Biochemist: How does an antibody hold a site on bacterial arsenate reductase that mixes basic loops with helices bearing charged and hydrophobic side chains?

The target is: MAVNQEEGQRMVSDITSLRPKGRQPRGVVTLYHNPDCSTSRRALALIEASGEVPVVIEYLKTPPSSSRLKSLAREMGIPVRGLLRKKETVYAEHDLDDPKWSDDDLLGFVVQYPRLLERPIVETPNGARICRPAELVLDLLTYMNP

The starting Fv is: VH: QVQLVQSGAEVKKPGESVKVSCKASGYRFSRYLNHWVRQAPGQGLEWMGWILPVLDIAQYNEKFKGRVTITADKSTSTAYMELSSLRSEDTAVYYCARINVLTAYWGQGTTVTVSS VL: DIQMTQSPSSLSASVGDRVTITCKASQNVDDDLAWYQQKPGKAPKLLISSDNKLQSGVPSRFSGSGSGTDFTLTISSLQPEDFATYFCQQFDVLSDTFGQGTKVEIK

Modelled complex:
Amino acid sequence: MAVNQEEGQRMVSDITSLRPKGRQPRGVVTLYHNPDCSTSRRALALIEASGEVPVVIEYLKTPPSSSRLKSLAREMGIPVRGLLRKKETVYAEHDLDDPKWSDDDLLGFVVQYPRLLERPIVETPNGARICRPAELVLDLLTYMNP
Amino acid sequence: QVQLVQSGAEVKKPGESVKVSCKASGYRFSRYLNHWVRQAPGQGLEWMGWILPVLDIAQYNEKFKGRVTITADKSTSTAYMELSSLRSEDTAVYYCARINVLTAYWGQGTTVTVSS
Amino acid sequence: DIQMTQSPSSLSASVGDRVTITCKASQNVDDDLAWYQQKPGKAPKLLISSDNKLQSGVPSRFSGSGSGTDFTLTISSLQPEDFATYFCQQFDVLSDTFGQGTKVEIK
Repeated sequence: MAVNQEEGQRMVSDITSLRPKGRQPRGVVTLYHNPDCSTSRRALALIEASGEVPVVIEYLKTPPSSSRLKSLAREMGIPVRGLLRKKETVYAEHDLDDPKWSDDDLLGFVVQYPRLLERPIVETPNGARICRPAELVLDLLTYMNP
Repeated sequence: QVQLVQSGAEVKKPGESVKVSCKASGYRFSRYLNHWVRQAPGQGLEWMGWILPVLDIAQYNEKFKGRVTITADKSTSTAYMELSSLRSEDTAVYYCARINVLTAYWGQGTTVTVSS
Repeated sequence: DIQMTQSPSSLSASVGDRVTITCKASQNVDDDLAWYQQKPGKAPKLLISSDNKLQSGVPSRFSGSGSGTDFTLTISSLQPEDFATYFCQQFDVLSDTFGQGTKVEIK
């Protein structure tokens, strides 16, 4: 085992060429994914490089329900408004910063306009996070050293 | 107080190699991408690659594949960049950085001069 | 491999001018583009991070706009301390590449 031809070396040259490290189940990893978003794509690559096979929800095609989104915000410990992308034109057009909008109102907007949802969202047995930057996903994977 | 402290300036001859170190503090070193970026005199920033120490994976700019090796020592929170087969056009300031979509922290830079 | 093209490569402007610098990505990077300022002899300074978010301590005369492939950095009223080179940077799955830079010179 002194030979350095094995994939055990400290350096690899291309993350996309990595074979999944281990096939052991580590728990359910769910990724709310936008394939057009580079941070979402990097989060997916990091999850797979860690040896997990995530459940991928393309939320622009299959929007989560209001109740699911509310549960995610609670699990993250953030207000519902924290799930929303403020740069979307819809956000300004409806003045979604206004405190008149209830949590249920905001969730209704996200269901109607799924582009409002901040991404990527990753949920594991350790919790849920908006993984911007993508490296934050590593904190949700307990078998990674803290 | 994220800090990245790099090793000192190097003077090299063509054909030699250089290894620059980058000691990180103030954050969980193994959990973040450690980038290497160089800048030749009067030129722009050129991304060389990154390493993610916790997974022991790296990604390289294709221009440098075969000449650059980026490594990390998690126990000392230190990243390394080694560039081999040096040429005069490799004369540059070499930066390590912790860069992501929200934040950027840069080392002070290491000047590498390659001259005959 | 995403290519970043900045324009212009250099410009001269007077104090008080509105300055715009553009950055075009060869592929869709969605919101994930950053802008840096670099002064001679210094490491780059992050001005604007992903989602055109202005960094703490950066003057409000700096703003970013755009998404997808076309991005703009604007300095609404150029000041003497804004003499610098400006870079965009993109984030992709595999690579983080920089634009070639725009040198802003004060007349």

Structural biologist: It has to accommodate both kinds of charge while covering the nonpolar surface. Every gain, loss or lack of change we discuss is a computational estimate, as is every structure; none is measured. H: and L: mark heavy- and light-chain residues, target residues have no prefix, and numbering is sequential along each chain.

Biochemist: Take H:Ile57Leu in CDR-H2 with L:Asp96Gly in CDR-L3. What happens?

Structural biologist: H:Ile57 rests against Ile15 and Leu18, and L:Asp96 forms a salt bridge with Arg42. The pair is expected to reduce affinity greatly, so the starting design remains our baseline, the best so far. The new leucine touches Val12 and Leu18, while glycine makes no lasting contact. Removing a side chain beside Arg42 and loosening the loop may hurt, but neither substitution is isolated.

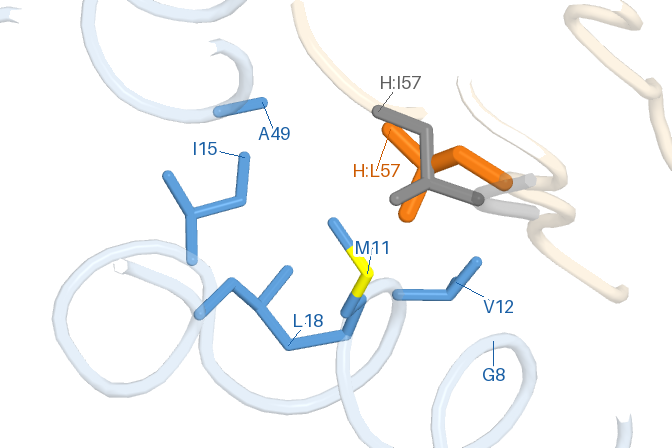
H:Ile57Leu near Val12, Ile15 and Leu18, with the old side chain gray, the new one orange and target residues blue. Dashes in these pictures mark polar contacts in a single prediction; the text counts only contacts that most of the models share.

Biochemist: What about H:Arg31Asn and H:Leu33Val in CDR-H1, with L:Asp30Lys in CDR-L1?

Structural biologist: H:Arg31 pairs with Asp139, hydrogen-bonds to the Asn145 backbone and touches Pro146. H:Leu33 lies against Arg42 and Glu135, and L:Asp30 touches Cys37 and pairs with Arg119. This variant is predicted to be strongly deleterious and is dropped. Asparagine meets Leu138 and hydrogen-bonds to Asp139, valine hardly reaches its neighbors, and lysine pairs with Asp36. The antibody shifts, costing L:Asp31 its Arg85 bridge and L:Asp32 its bonds to Ser38 and the Thr39 backbone. Those losses may outweigh the new contacts.

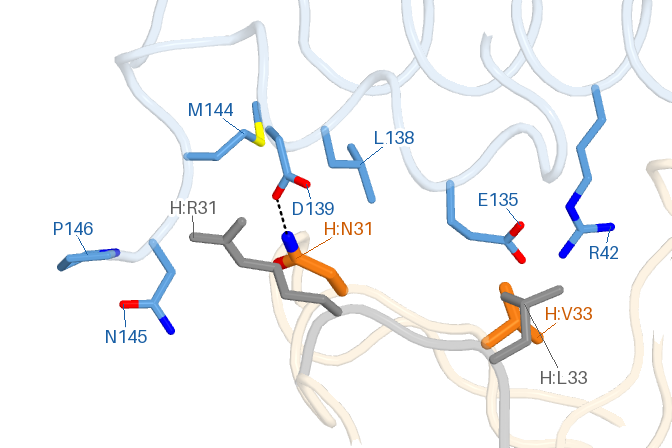
H:Arg31Asn and H:Leu33Val beside Arg42, Glu135, Leu138 and Asp139.

Biochemist: And H:Leu52Gly in CDR-H2 with L:Ser95Pro in CDR-L3?

Structural biologist: H:Leu52 contacts Leu138, while L:Ser95 only grazes Arg42. Together they are expected to reduce affinity sharply, and the baseline stands. No reliable binding geometry emerges, so the new contacts are unknown. Glycine frees a backbone and proline restricts it, so either might reshape its loop.

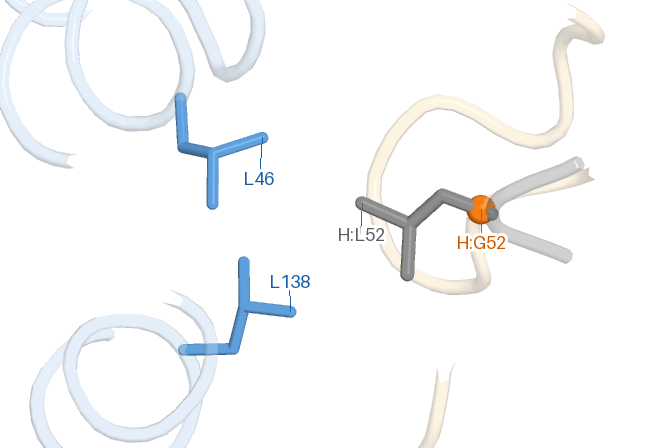
H:Leu52Gly laid onto the baseline pose, near Leu46 and Leu138.

Biochemist: Suppose H:Tyr32Phe, H:Val54Thr and H:Ile99Leu, one in each heavy-chain CDR, accompany L:Asp32Arg in CDR-L1.

Structural biologist: H:Tyr32 and H:Ile99 skim Glu135, and H:Val54 touches Met144. L:Asp32 hydrogen-bonds to Ser38 and Thr39 and pairs with Arg132. The combination is predicted to be highly deleterious and is not kept. The antibody cannot be placed with confidence. Putting a positive charge beside Arg132 is a plausible cause, though the other substitutions may contribute.

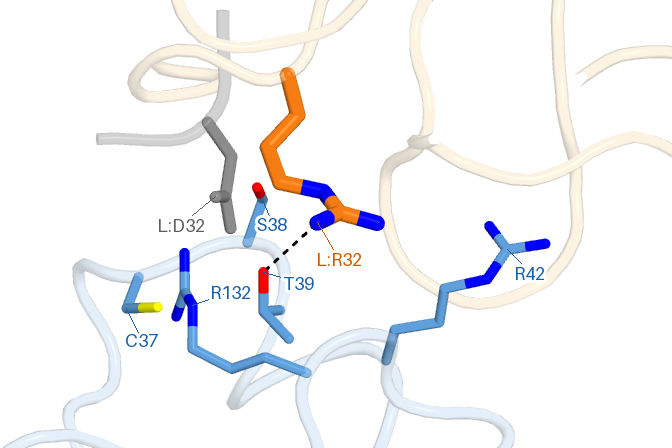
L:Asp32Arg with Ser38, Thr39 and Arg132.

Biochemist: How about L:Asp32Leu, with H:Leu52Ile and H:Leu55Pro in CDR-H2 and L:Val93Thr in CDR-L3?

Structural biologist: L:Asp32 has that polar network, and H:Leu52 meets Leu138. H:Leu55 covers Ala49, Ser50 and Met144, while L:Val93 touches Arg41 and bonds to Arg42 through its backbone. A large reduction in affinity is expected, leaving the baseline unchanged. There is no dependable model of the complex. Leucine cannot replace a carboxylate's hydrogen bonds, and proline may also distort CDR-H2.

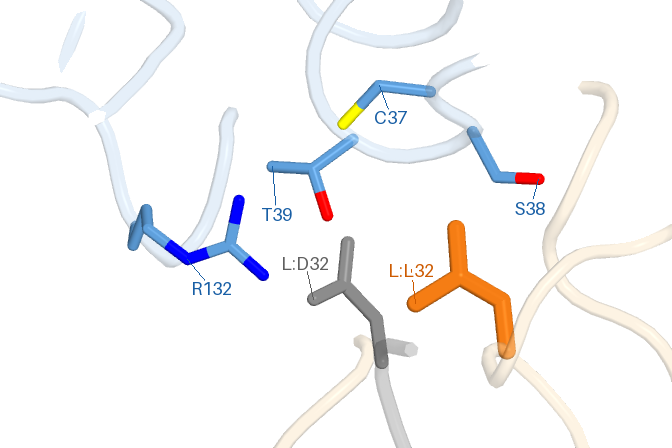
L:Asp32Leu near Cys37, Ser38, Thr39 and Arg132.

Biochemist: What of H:Arg31Val, H:Gln59Tyr in CDR-H2, and L:Asp92Phe and L:Ser95Tyr in CDR-L3?

Structural biologist: H:Arg31 bridges to Asp139, and H:Gln59 brushes the stretch from Val12 to Ile15. The L:Asp92 backbone bonds to Arg42, which L:Ser95 just reaches. This set is predicted to be severely deleterious and is discarded. Its placement is uncertain; perhaps valine leaves Asp139 short of a polar partner, or the new rings crowd the interface.

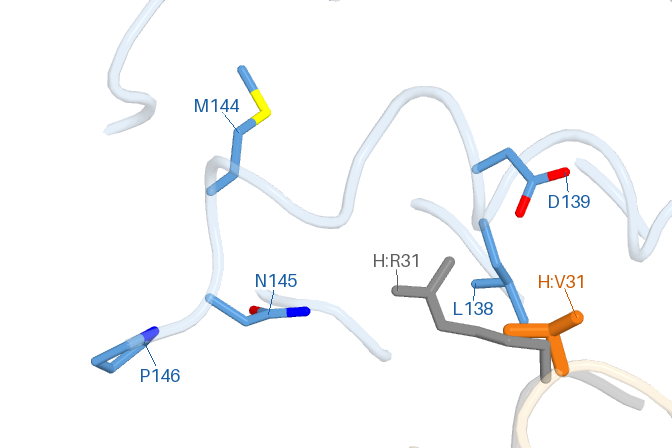
H:Arg31Val beside Leu138, Asp139 and Asn145.

Biochemist: And L:Asp32Arg with only L:Asp92Gly?

Structural biologist: L:Asp32 engages Ser38, Thr39 and Arg132, and L:Asp92 has its backbone bond to Arg42. The pair is expected to reduce affinity greatly, so both aspartates stay. Again no trustworthy pose results. Every replacement of L:Asp32 shares that result, which suggests it matters, although it never changes alone.

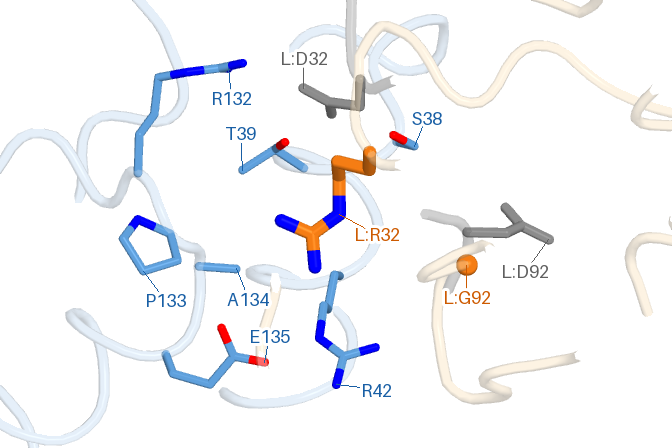
L:Asp32Arg and L:Asp92Gly among Ser38, Thr39, Arg42 and Arg132.

Biochemist: Consider H:Leu33Tyr, H:Leu55Phe and H:Ile57Leu, with L:Asn28Ile in CDR-L1.

Structural biologist: H:Leu33 contacts Arg42 and Glu135; H:Leu55 covers Ala49, Ser50 and Met144; H:Ile57 meets Ile15 and Leu18. L:Asn28 lightly brushes Asp36 and Arg41. This variant is predicted to be beneficial and becomes the baseline. H:Phe55 keeps the leucine's partners and adds Leu138 and Tyr143, while H:Leu52 gives up Leu138. H:Tyr33 and neighboring H:Tyr32 lie against Glu135, H:Leu57 against Leu18, and L:Ile28 against Asp36. Broader nonpolar coverage by the phenyl ring probably helps, but the credit belongs to the whole set.

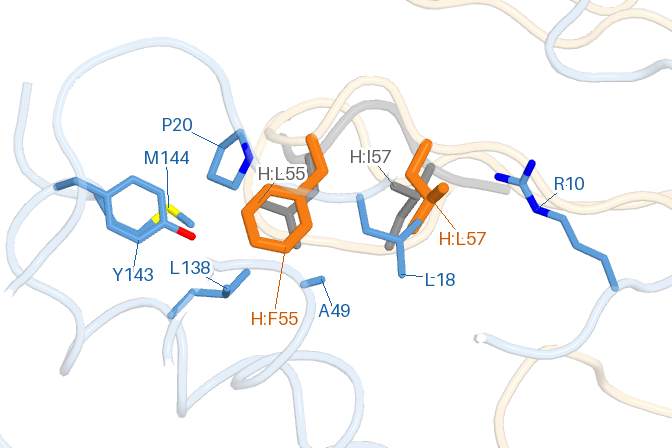
H:Leu55Phe and H:Ile57Leu with Leu18, Ala49, Leu138, Tyr143 and Met144.

Biochemist: From there, what about H:Phe55Leu, L:Asp31Glu in CDR-L1, L:Val93Ser and L:Ser95Asp?

Structural biologist: H:Phe55 spans that patch, and L:Asp31 pairs with Arg85, Lys87 and Arg119. L:Val93 touches Arg41, and L:Ser95 grazes Arg42. These substitutions are expected to reduce affinity and are not carried forward. In a shifted pose, H:Leu55 hardly touches the target. L:Glu31 bridges to Arg85, Arg119 and Arg132 but approaches the like-charged Glu118. The L:Ser93 backbone bonds to Arg42, and L:Asp95 finds no stable partner. Losing the ring's packing may be part of the cost.

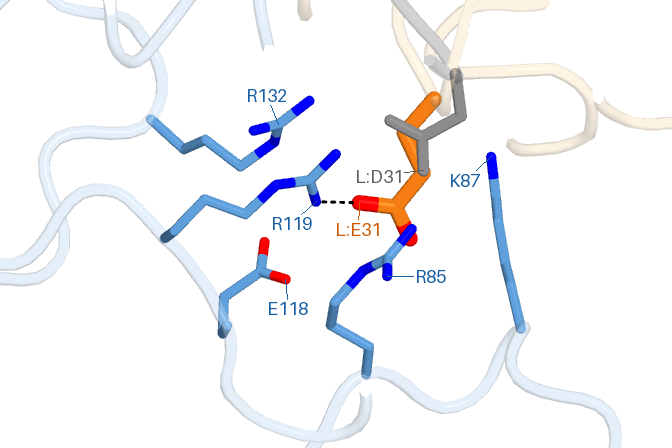
L:Asp31Glu among Arg85, Lys87, Glu118, Arg119 and Arg132.

Biochemist: What if CDR-L3 takes L:Phe91Ile, L:Asp92Gln and L:Asp96Tyr?

Structural biologist: All of them face Arg42: L:Phe91 leans on it, L:Asp92 offers a backbone hydrogen bond, and L:Asp96 a salt bridge. The L:Phe91 backbone also bonds to Ser38. The variant is expected to enhance affinity and is the new baseline. The antibody moves so that Arg42 bonds to the L:Ile91 backbone and rests against L:Leu94, while L:Gln92 and L:Tyr96 make only glancing contact. L:Asp51 gains a bridge to Arg132, though near Glu118, and L:Asp30 and L:Asp31 lose theirs to Arg119. These contacts do not clearly explain the gain, but the Arg42 salt bridge appears dispensable here.

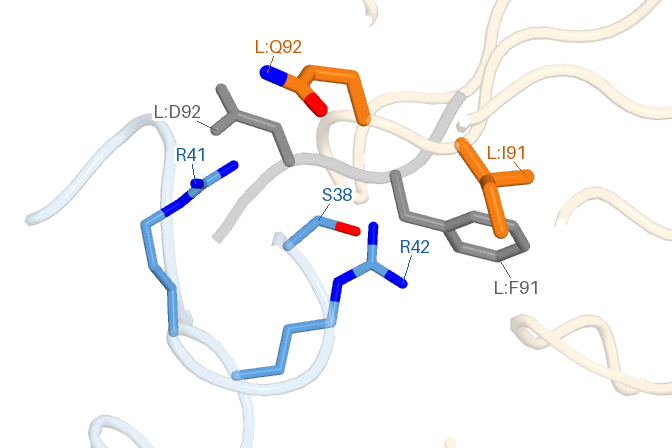
L:Phe91Ile and L:Asp92Gln beside Ser38, Arg41 and Arg42.

Biochemist: How do H:Leu57Lys, H:Val101Ile in CDR-H3 and L:Ile91Phe fare?

Structural biologist: H:Leu57 now just skims Ile15, H:Val101 sits against Arg132 and Pro133, and the L:Ile91 backbone bonds to Arg42. The effect is predicted to be about neutral, so the baseline holds. Lysine has no persistent contact, and the other new residues keep their predecessors' partners, although the pose shifts and L:Asp51 leaves Arg132 and Glu118. A backbone bond may tolerate either hydrophobic side chain at L:91.

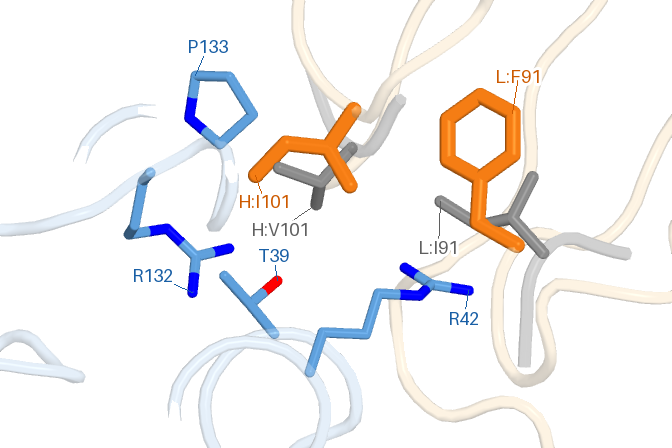
H:Val101Ile and L:Ile91Phe with Thr39, Arg42, Arg132 and Pro133.

Biochemist: And H:Leu52Asn, L:Asp51Leu in CDR-L2, and L:Ile91Thr?

Structural biologist: H:Leu52 brushes Leu46, L:Asp51 pairs with Arg132 near Glu118, and L:Ile91 has its Arg42 bond. This variant is predicted to be strongly deleterious and is set aside. No convincing arrangement emerges. Making hydrophobic positions polar while removing an acid near basic loops could be responsible.

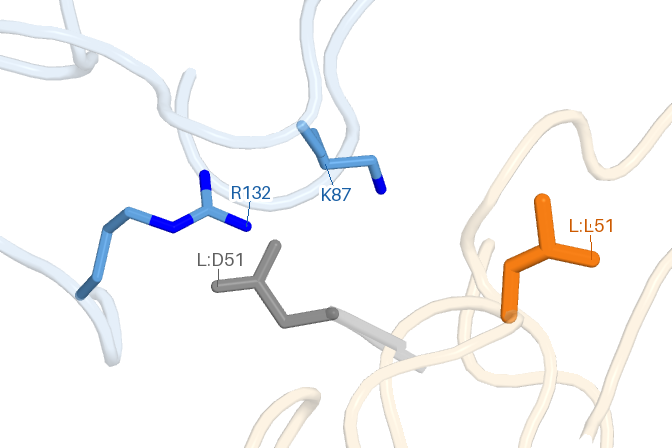
L:Asp51Leu laid onto the baseline pose, near Lys87 and Arg132.

Biochemist: What about H:Arg28Ser and H:Tyr32Pro in CDR-H1, H:Gln59Met, and H:Asn100Glu in CDR-H3?

Structural biologist: H:Arg28 pairs with Asp139, H:Tyr32 lies on Glu135, H:Gln59 grazes Val12, and H:Asn100 touches Pro133. Affinity is expected to fall steeply, and the baseline is retained. The complex is too uncertain to assign contacts. Removing a positive charge and adding a negative one near an acidic helix may hurt, as may proline in the loop.

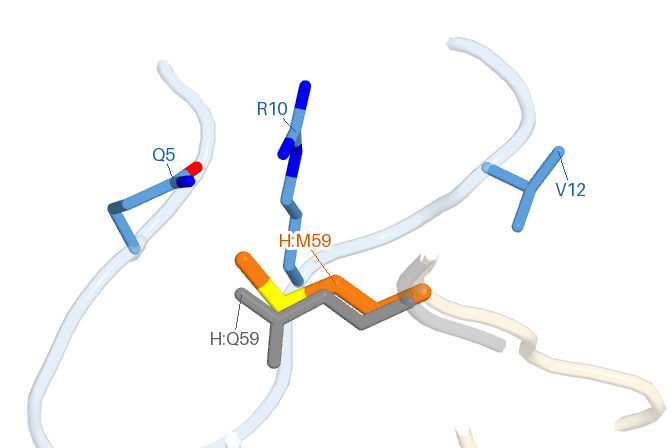
H:Gln59Met laid onto the baseline pose, with Gln5, Arg10 and Val12.

Biochemist: Suppose the substitutions are H:Leu57Val, L:Asp31Tyr and L:Val93Ile.

Structural biologist: L:Asp31 forms a salt bridge with Lys87, while H:Leu57 and L:Val93 only brush Ile15 and Arg42, respectively. The set is predicted to be deleterious and is not adopted. Neither H:Val57 nor L:Tyr31 holds a contact, and L:Ile93 remains marginal. The lost charge pair is the likeliest explanation.

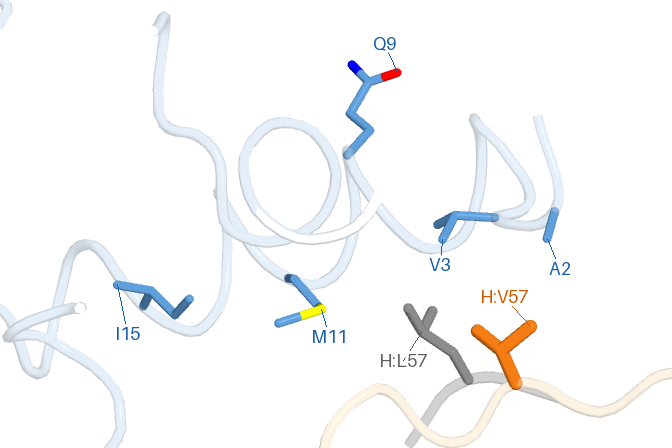
H:Leu57Val with Gln9, Met11 and Ile15.

Biochemist: And H:Arg31Asn together with L:Asp31Glu?

Structural biologist: Here H:Arg31 pairs with Asp139, lies against Leu138 and Met144, and hydrogen-bonds to Asn145 and the Met144 backbone. L:Asp31 pairs with Lys87. The combination is expected to enhance affinity and becomes the baseline. As the pose shifts, H:Asn31 keeps Leu138 and hydrogen-bonds to Asp139, L:Glu31 bridges to Arg85, Lys87 and Arg119, and L:Asp51 leaves Arg132 and Glu118. Glutamate's extra reach may suit the basic cluster in this pose. Each substitution also appears in an earlier variant predicted to be deleterious, so context seems to matter.

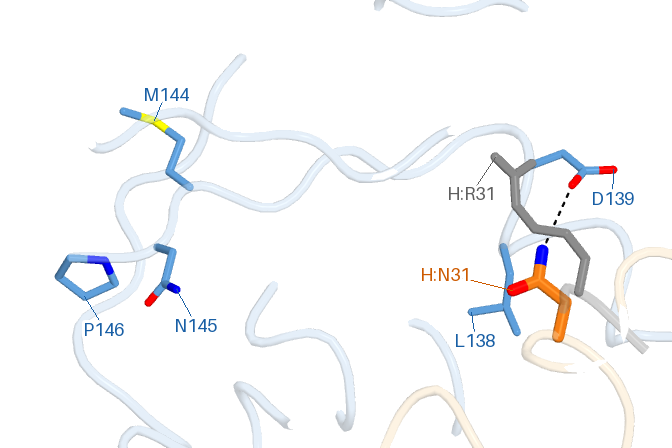
H:Arg31Asn near Leu138, Asp139, Met144 and Asn145.

Biochemist: Which design comes out best overall?

Structural biologist: That one, which has a confidently modelled interface and is predicted to be far better than the start. It carries H:Arg31Asn, H:Leu33Tyr, H:Leu55Phe, H:Ile57Leu, L:Asn28Ile, L:Asp31Glu, L:Phe91Ile, L:Asp92Gln and L:Asp96Tyr.

Its sequence is: VH: QVQLVQSGAEVKKPGESVKVSCKASGYRFSNYYNHWVRQAPGQGLEWMGWILPVFDLAQYNEKFKGRVTITADKSTSTAYMELSSLRSEDTAVYYCARINVLTAYWGQGTTVTVSS VL: DIQMTQSPSSLSASVGDRVTITCKASQIVDEDLAWYQQKPGKAPKLLISSDNKLQSGVPSRFSGSGSGTDFTLTISSLQPEDFATYFCQQIQVLSYTFGQGTKVEIK

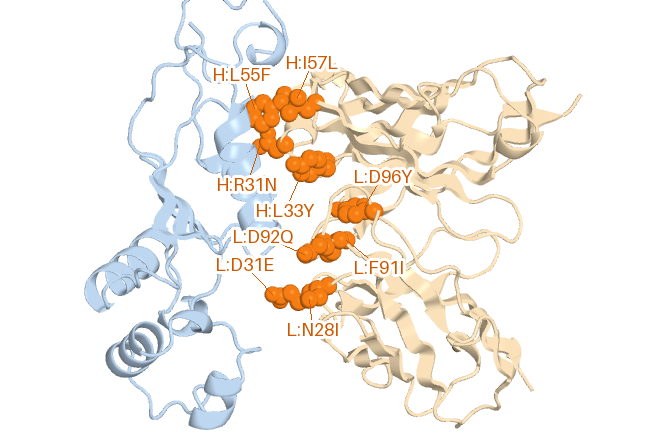
The whole final complex, with the target pale blue, the binder pale orange and side chains that differ from the start as orange spheres.

Biochemist: So what does this target want from a binder?

Structural biologist: The predictions favor light-chain acids facing the basic loops: L:Glu31 for Arg85, Lys87 and Arg119, and L:Asp51 for Lys87, which also bonds to the L:Ser50 backbone. L:Asp32 hydrogen-bonds to Ser38, and Arg42 can be met by nonpolar L:Leu94.

On the heavy chain they favor rings, with H:Phe55 over Ala49, Ser50 and Leu138, and H:Tyr32 and H:Tyr33 against Glu135. Asp139 takes a positive charge from H:Arg28 and a hydrogen bond from H:Asn31, while H:Asn100, H:Val101 and H:Leu102 cover Pro133 and Arg132.

They disfavor variants that remove the acids at L:31, L:32 or L:51, replace H:Leu52, or put glycine or proline into the binding loops. Because the substitutions always come in groups, each single-position preference remains an inference.